# Reading a minibinder's interface with a GIY-YIG protein

Our target was a GIY-YIG nuclease superfamily protein, or possibly one domain of it, from an unclassified member of Candidatus Omnitrophota.

Here was its sequence: MKKIKRKACFHVYILQCKNGTYYTGFTNDLKRRFKEHSTGRGARFLRGKGPFKLVYAKRYAYFLSAMRAERDVKKMSRKQKERLVAEHGNQSGMRLKG

The starting design was a 92-residue minibinder: NENEYVSQEEAKEAIKRFAEYKKTGGTLSDDEIVRLIYAMYSWLKNEGYDPGFSLEETLSEWKNSGSDFSHNITLLASRLMGVALDYLKALQ

Here is the predicted structure of the unmutated complex.
């Protein structure tokens, strides 16, 4: 039996910044990416805007699915994103604040 | 030029260079990573792989949408490298 951890696990996520602004991204390692954002080593847009709260996360088995989903979520209005967060929340089971 | 012919040796070189970047924590500019992506993507298409997306359109969307371009191209390059390595193993 192969013990190699698969690298086909992706997440599309939404962070809430200190000022309430939403940021949408996707990644192959949600915990690492959240730490990168929280320590100033992530997206340039997010520097100085912490602490962050993970308010939405959805797991995808395929890169294309995650890529397309991130595009779709980025196109959502703020109101649509709020509905998404309320209805789906963090489906990864992770509780991240930073 | 996502439709440009790319030889197997050129694809292998792109894979090697991206793998070294990931392993060593060295620096590649976004333009350099994009060139490696084009090499791997185009070679895979020439070998009959259906990527399911247009590379030019996707990169343009990421640049224009406020996405973290550098992060996203690194994810894409990593995924393409994995696919290309699997394909190379099947050829040997």
């Amino acid at each position: 039996m192969k013990k190699i951890k698969r690298k086909a696990c992706f997440h599309v996520y939404i962070l809430q910044c200190k000022n309430g602004t939403y940021y949408t991204g996707f990644t192959n390692d949600l915990k690492r990416r959240f730490k990168e954002h929280s320590t100033g080593r992530g997206a340039r847009f997010l520097r100085g805007k912490g602490p962050f709260k993970l308010v939405y996360a959805k797991r995808y088995a395929y890169f294309l699915s995650a890529m397309r989903a991130e595009r779709d979520v980025k196109k959502m209005s703020r109101k649509q994103k709020e509905r998404l967060v309320a209805e789906h929340g963090n489906q990864s089971g992770m509780r991240l604040k930073g | 030029n996502e439709n440009e012919y790319v030889s197997q040796e050129e694809a292998k070189e792109a894979i090697k260079r991206f793998a070294e970047y990931k392993k060593t924590g060295g620096t590649l500019s976004d333009d350099e990573i994009v060139r490696l992506i084009y090499a791997m993507y185009s070679w895979l298409k020439n070998e009959g792989y259906d990527p399911g997306f247009s590379l030019e359109e996707t990169l343009s969307e990421w640049k224009n949408s406020g996405s973290d371009f550098s992060h996203n191209i690194t994810l894409l390059a990593s995924r393409l490298m994995g696919v290309a390595l699997d394909y190379l193993k099947a050829l040997q």

The site on the target centred on a hydrophobic patch formed by Phe26, Phe63, Leu64 and Met67, with positively charged residues such as Arg33 and Arg71 around it. Every structure I'll describe was computed, and every effect came from comparing predicted interfaces, with nothing measured at the bench.

## The hydrophobic patch and its rim

The first candidate put methionine in place of Pro51. What that did to predicted binding was weaken it greatly. This loop proline had only grazed the target's Leu64, yet the variant could not be placed reliably on the target. So slight a contact did not explain the result.

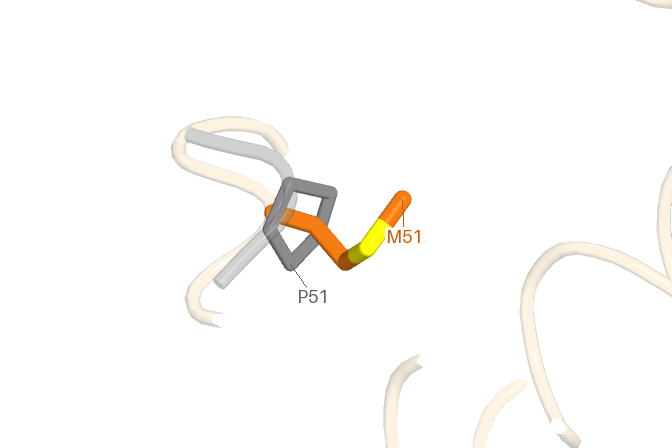
Methionine in place of Pro51, overlaid on the earlier pose, with the old side chain gray and the new one orange; target residues, blue in other close-ups, were too distant to draw. The close-ups each come from a single predicted structure, whose polar contacts are dashed; some don't hold up in repeat predictions, and the text doesn't count them.

As for glycine in place of Phe53, that candidate was predicted to bind far more loosely. The ring had rested against the target's Leu64 and Met67, and without it no convincing complex emerged. Glycine probably both removed hydrophobic packing and made the loop floppier.

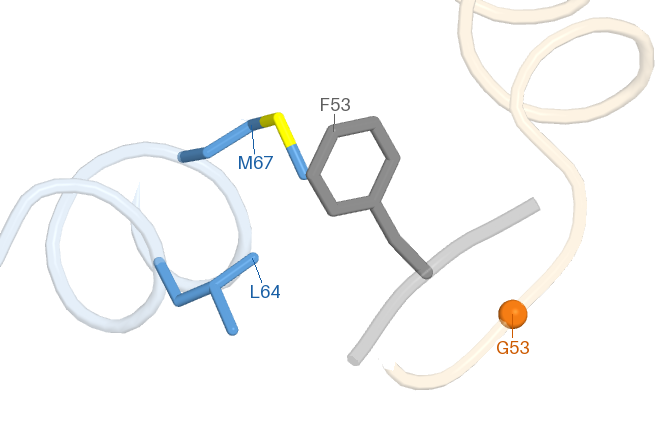
Glycine in place of Phe53, overlaid on the earlier pose beside target Leu64 and Met67.

Next came valine in place of Leu75, which I'd call a loser for predicted binding. From the binder's fourth helix, leucine had reached the target's Phe26, Thr27, Asn28 and Phe63. Valine kept only the two rings, suggesting that this position needed length as well as hydrophobicity.

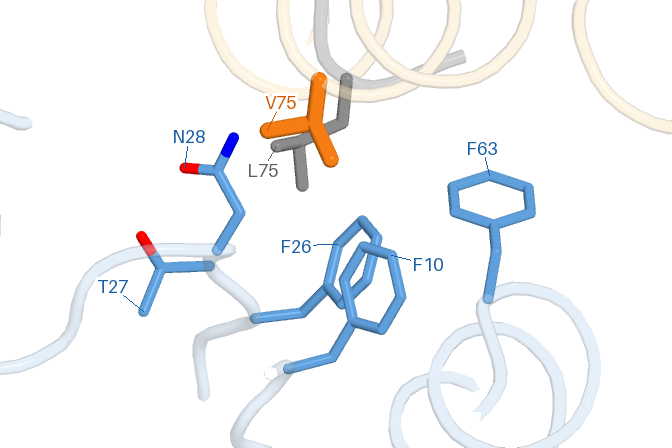
Valine in place of Leu75, with target Phe10, Phe26, Thr27, Asn28 and Phe63.

The candidate with leucine in place of His71 and alanine in place of Asn72, modelled with the target, seemed a much weaker binder. On that same helix, histidine had hydrogen-bonded to the backbone of the target's Phe26 and touched its Thr27 and Arg33, while asparagine had leaned on Phe26. The variant's position was uncertain, and this comparison could not separate the two replacements.

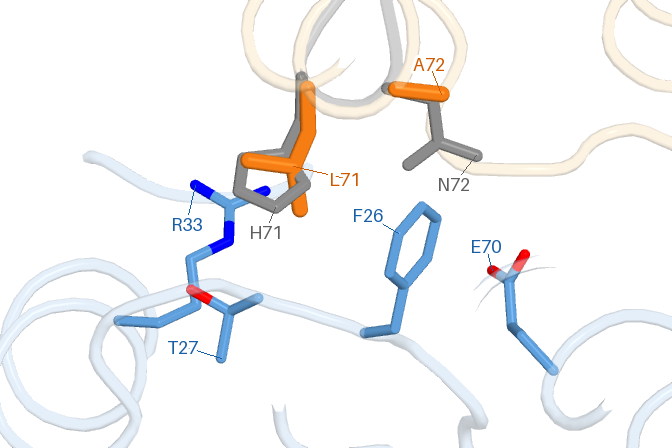
Leucine in place of His71 and alanine in place of Asn72, overlaid on the earlier pose with target Phe26, Thr27, Arg33 and Glu70.

Again from the starting design came methionine in place of Pro51, now with aspartate in place of Ser65. What the pair did to predicted binding was strengthen it greatly, and both were carried forward in the best design so far. Met51 packed against the target's Ile4, whereas proline had only brushed Leu64. In another loop, Asp65 turned serine's glancing contact with the target's Lys74 into a salt bridge. The binder's Ser67 also gained a hydrogen bond to that lysine, and its Glu61 gained packing against the target's Arg71.

Since methionine alone had fared badly, aspartate made the difference here, plausibly by anchoring the rim through opposite charges. Whether methionine helped once aspartate was present remained untested.

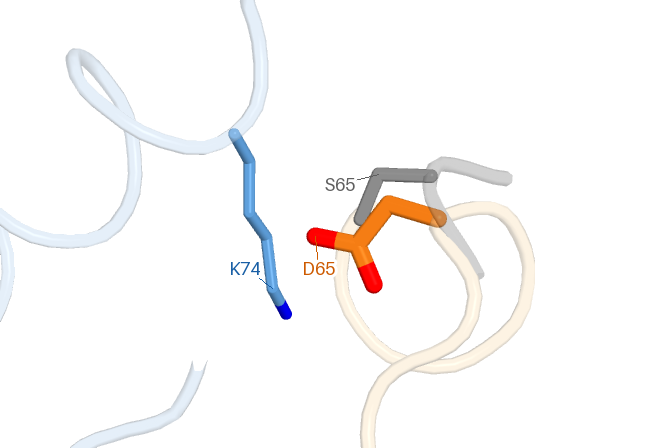
Aspartate in place of Ser65, with target Lys74.

## Backbone contacts and charged edges

With leucine in place of Gly52 and glutamine in place of His71, the next candidate was expected to bind far more loosely than the best design so far. The loop glycine's backbone had hydrogen-bonded to the target's Arg68, and histidine had held the backbone of the target's Phe26. No dependable arrangement remained. A crowded loop or the missing ring could have been responsible.

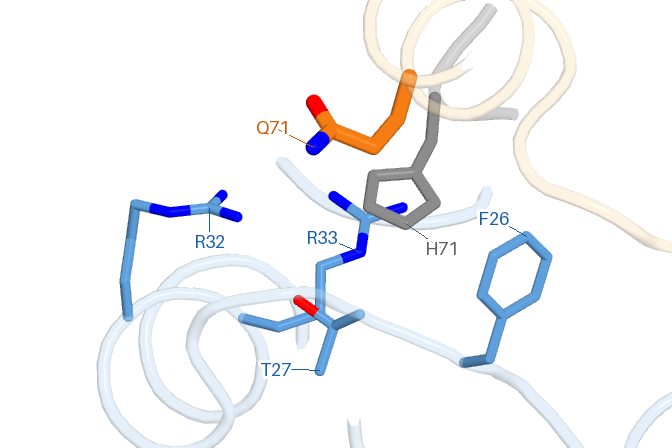
Glutamine in place of His71, with target Phe26, Thr27, Arg32 and Arg33.

Then came lysine in place of Tyr87, which I'd call a heavy loser for computed binding. This fourth-helix tyrosine had lain against the target's Lys2, whereas lysine sat near its Arg6, suggesting repulsion. The binder also lost Glu61's packing on target Arg71 and Asp68's hydrogen bond to the backbone of target Ala43.

Let me step back, though, to the candidate tried just before that one, isoleucine in place of Asp68, also a heavy loser for predicted binding. This loop aspartate had formed a salt bridge with the target's Arg33, and had both touched Ala43 and bonded to its backbone. Isoleucine could supply neither polar interaction, which may be why no clear binding position emerged.

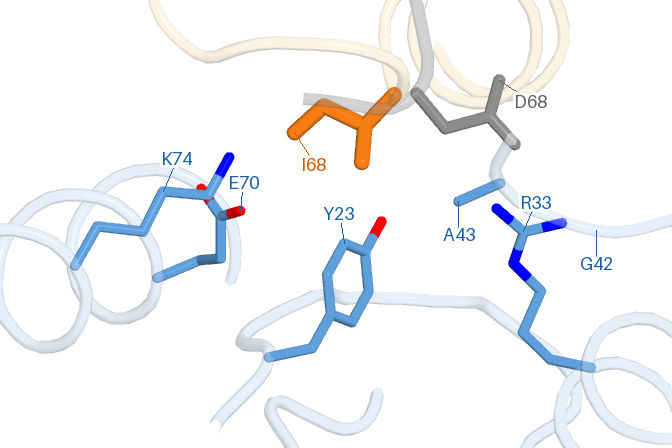
Isoleucine in place of Asp68, overlaid on the earlier pose with target Tyr23, Arg33, Gly42, Ala43, Glu70 and Lys74.

The modelled candidate with lysine in place of Tyr87, seemingly a much weaker binder, offered the complementary lesson. Beside the target's arginines, adding a positive charge appeared costly, just as removing a negative one had. Neither replacement was kept.

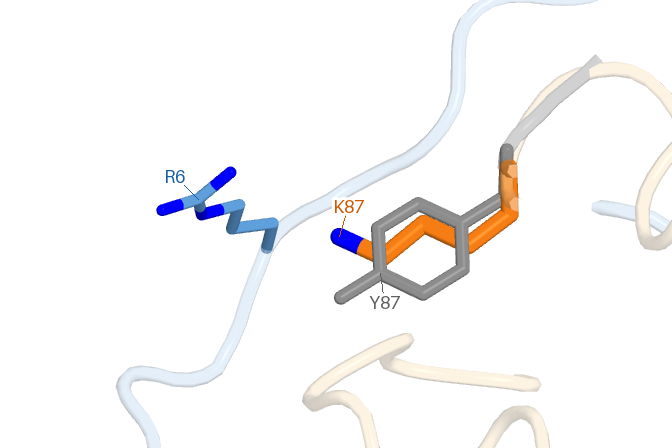
Lysine in place of Tyr87 beside target Arg6, with the old binder overlaid on the new pose.

Leucine in place of His71 then returned on its own. What it did to predicted binding was weaken it sharply. Histidine's contacts with the target's Phe26, Thr27 and Arg33 gave way to an uncertain complex. This replacement was therefore damaging by itself, probably because leucine's side chain could not make the hydrogen bond to the target's backbone.

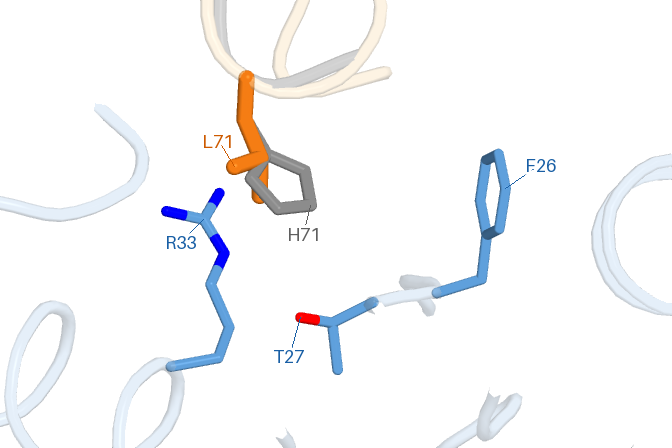
Leucine in place of His71, overlaid on the earlier pose with target Phe26, Thr27 and Arg33.

## The target's amino-terminal segment

As for aspartate in place of Gly48, that candidate was predicted to bind far more loosely. Glycine had made a backbone-to-backbone hydrogen bond with the target's Lys2, and the variant found no reliable seat. Perhaps the loop needed a shape that glycine adopted more easily.

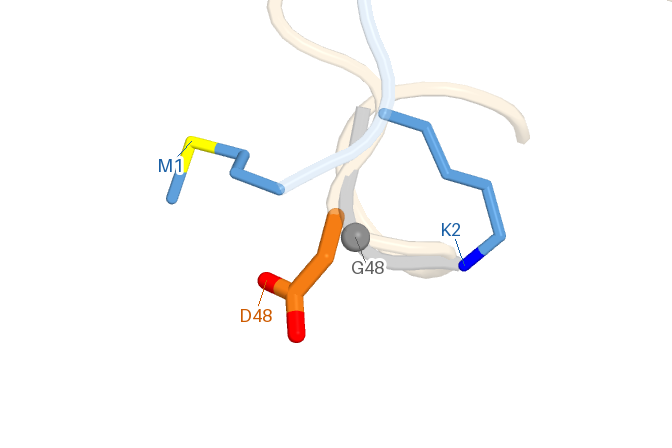
Aspartate in place of Gly48, overlaid on the earlier pose with target Met1 and Lys2.

Another candidate combined aspartate in place of Gly48 with glutamate in place of Asp50, and I'd call it a big loser for predicted binding. Both original residues had bonded to the backbone of the target's Lys2, and Asp50 had also touched its Met1. Placement was again uncertain. Since changing Gly48 had sufficed for that, we learned little about glutamate.

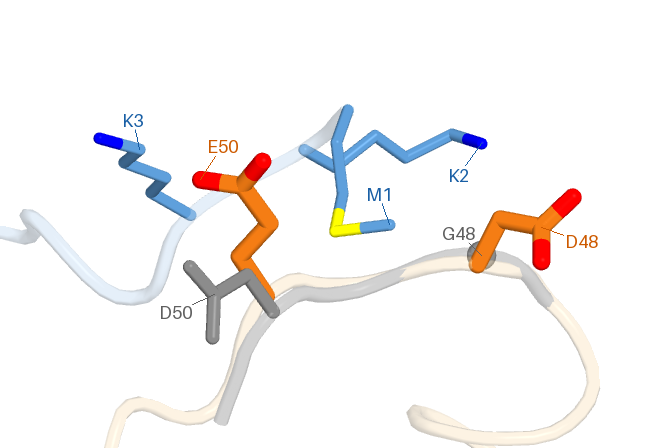
Glutamate in place of Asp50 and aspartate in place of Gly48, overlaid on the earlier pose with target Met1, Lys2 and Lys3.

The candidate with isoleucine in place of Tyr49 and lysine in place of Glu61, once modelled, looked a far weaker binder. The loop tyrosine had packed along the target's Lys2 and Lys3, while the third-helix glutamate had paired with its Arg71. No trustworthy complex resulted. Charge reversal was a plausible cause, but so was losing the ring.

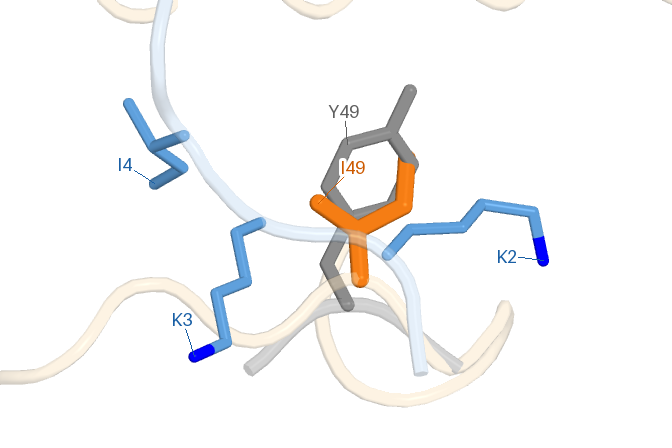
Isoleucine in place of Tyr49, overlaid on the earlier pose with target Lys2, Lys3 and Ile4.

What leucine in place of Asp86 did to computed binding was weaken it markedly. On the fourth helix, a salt bridge to the target's Arg6 became simple packing, and the binder's Glu61 lost its packing against target Arg71. Touching Arg6 was apparently no substitute for complementing its charge.

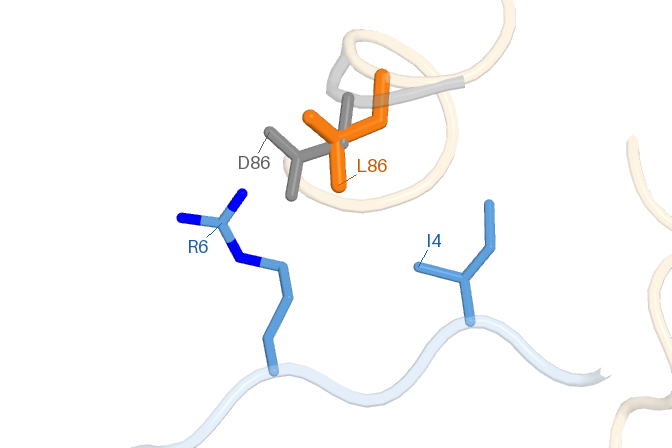
Leucine in place of Asp86, with target Ile4 and Arg6.

## The target's helical face and nearby loops

With methionine in place of Thr58 and glutamate in place of Asp68, the binder was predicted to hold far more loosely. Threonine, on the third helix, had skimmed the target's Met67 and Arg71. Now the binder sat differently, with methionine against target Leu64, while glutamate had no stable partner to replace target Arg33 and Ala43. Either longer side chain might have caused the shift.

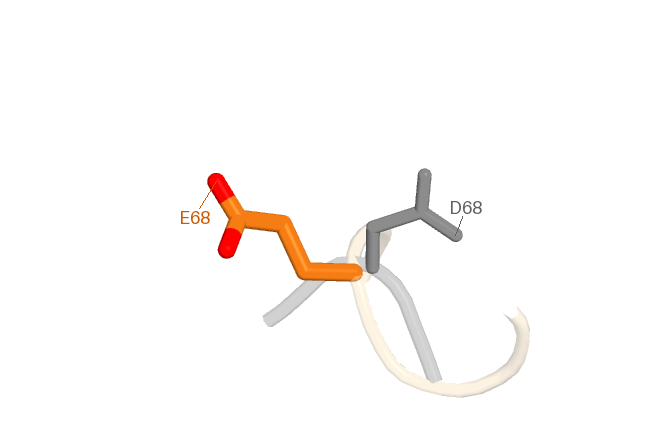
Glutamate in place of Asp68, with the old binder overlaid on the new pose and no target residue near enough to draw.

Next was phenylalanine in place of Arg79, which I'd call a winner for predicted binding. This fourth-helix arginine had touched the target's Phe63 and Arg6 and bonded to the latter's backbone, but brought two positive charges together. Phenylalanine nestled against the target's Ile4 and Phe63, plausibly trading repulsion for hydrophobic contact. The binder's Tyr49 also gained contact with target Ile4, while its Leu75 left target Phe10. This became the best design so far.

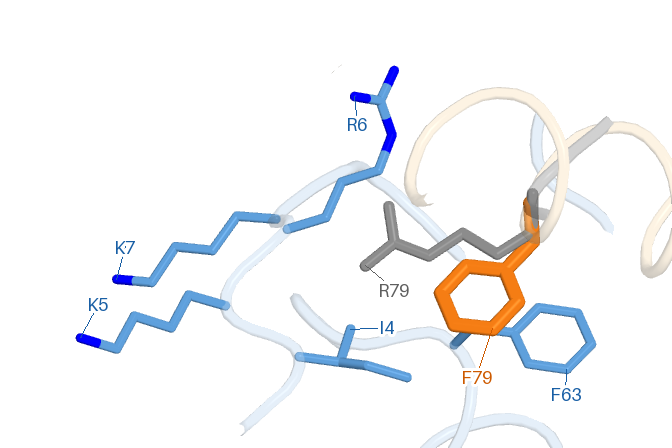
Phenylalanine in place of Arg79, with target Ile4, Lys5, Arg6, Lys7 and Phe63.

The candidate with tyrosine in place of Leu76, modelled on that background, seemed about the same as a binder. Both side chains met the target's Phe63. The binder's Phe53 gained contacts with target Arg68 and Arg71, and its Phe79 with target Leu64, but its Gly52 lost the hydrogen bond to Arg68. Gains and losses may have cancelled, and leucine stayed.

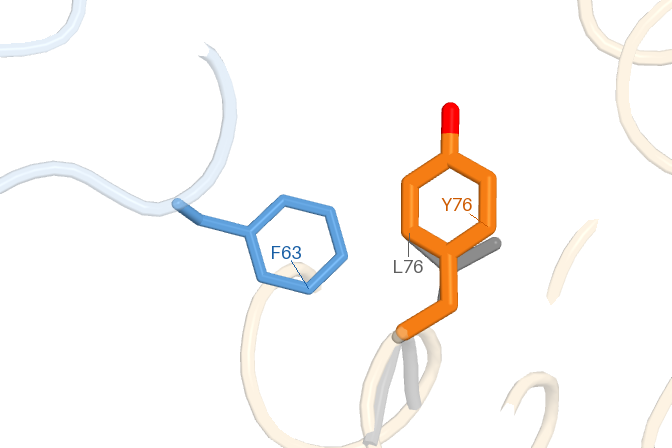
Tyrosine in place of Leu76, with target Phe63.

What glutamate in place of Tyr49 and glutamate in place of Asp65 together did to predicted binding was weaken it. Glu49 kept the target's Ile4 but let go of Lys2 and Lys3, and its loop exchanged backbone bonds with target Lys2 for backbone pairing with Ile4. Glu65 lost aspartate's salt bridge to target Lys74. Either change could have mattered, and neither was kept.

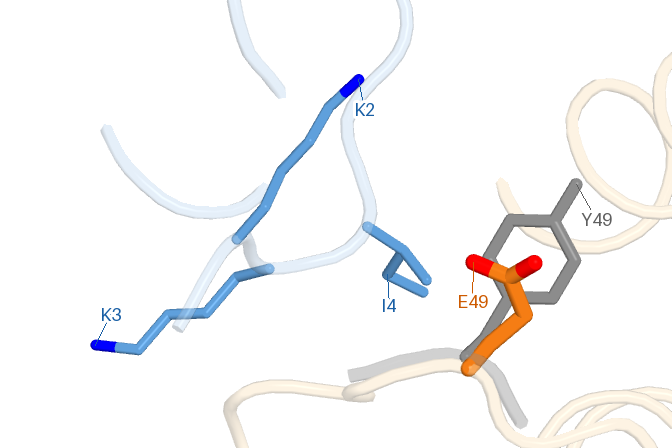
Glutamate in place of Tyr49, with target Lys2, Lys3 and Ile4.

## The whole interface

The best design overall carried methionine in place of Pro51, aspartate in place of Ser65 and phenylalanine in place of Arg79. It was predicted to bind far better than the starting design.

Its sequence was: NENEYVSQEEAKEAIKRFAEYKKTGGTLSDDEIVRLIYAMYSWLKNEGYDMGFSLEETLSEWKNDGSDFSHNITLLASFLMGVALDYLKALQ

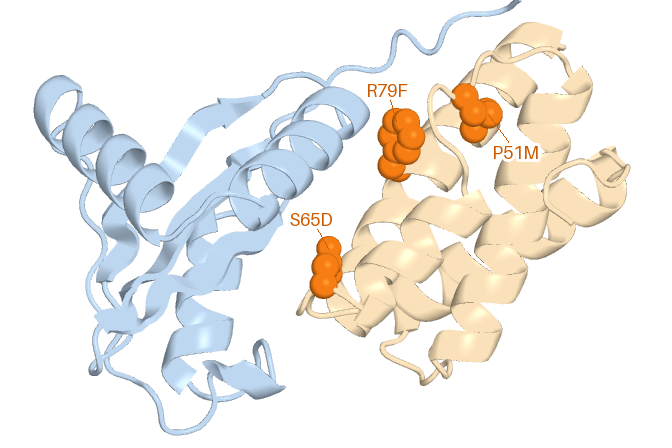
The final complex, with the target pale blue, the binder pale orange and side chains differing from the start as orange spheres.

So what did this target want? Over its hydrophobic patch, the predictions favored substantial nonpolar side chains: the binder's Phe53, Leu75 and Phe79, alongside the untested Trp62, with leucine or tyrosine at position 76. They favored the binder's His71 against the target's strand, and a loop holding Gly48 and probably Tyr49 along its amino terminus.

Around the rim, they favored acidic binder residues facing basic target ones: Asp65 with Lys74, Asp68 with Arg33, Asp86 with Arg6 and, less certainly, Glu61 with Arg71. They argued against shrinking the central side chains, swapping polar anchors for hydrophobic ones, or placing positive charge near the target's Arg6.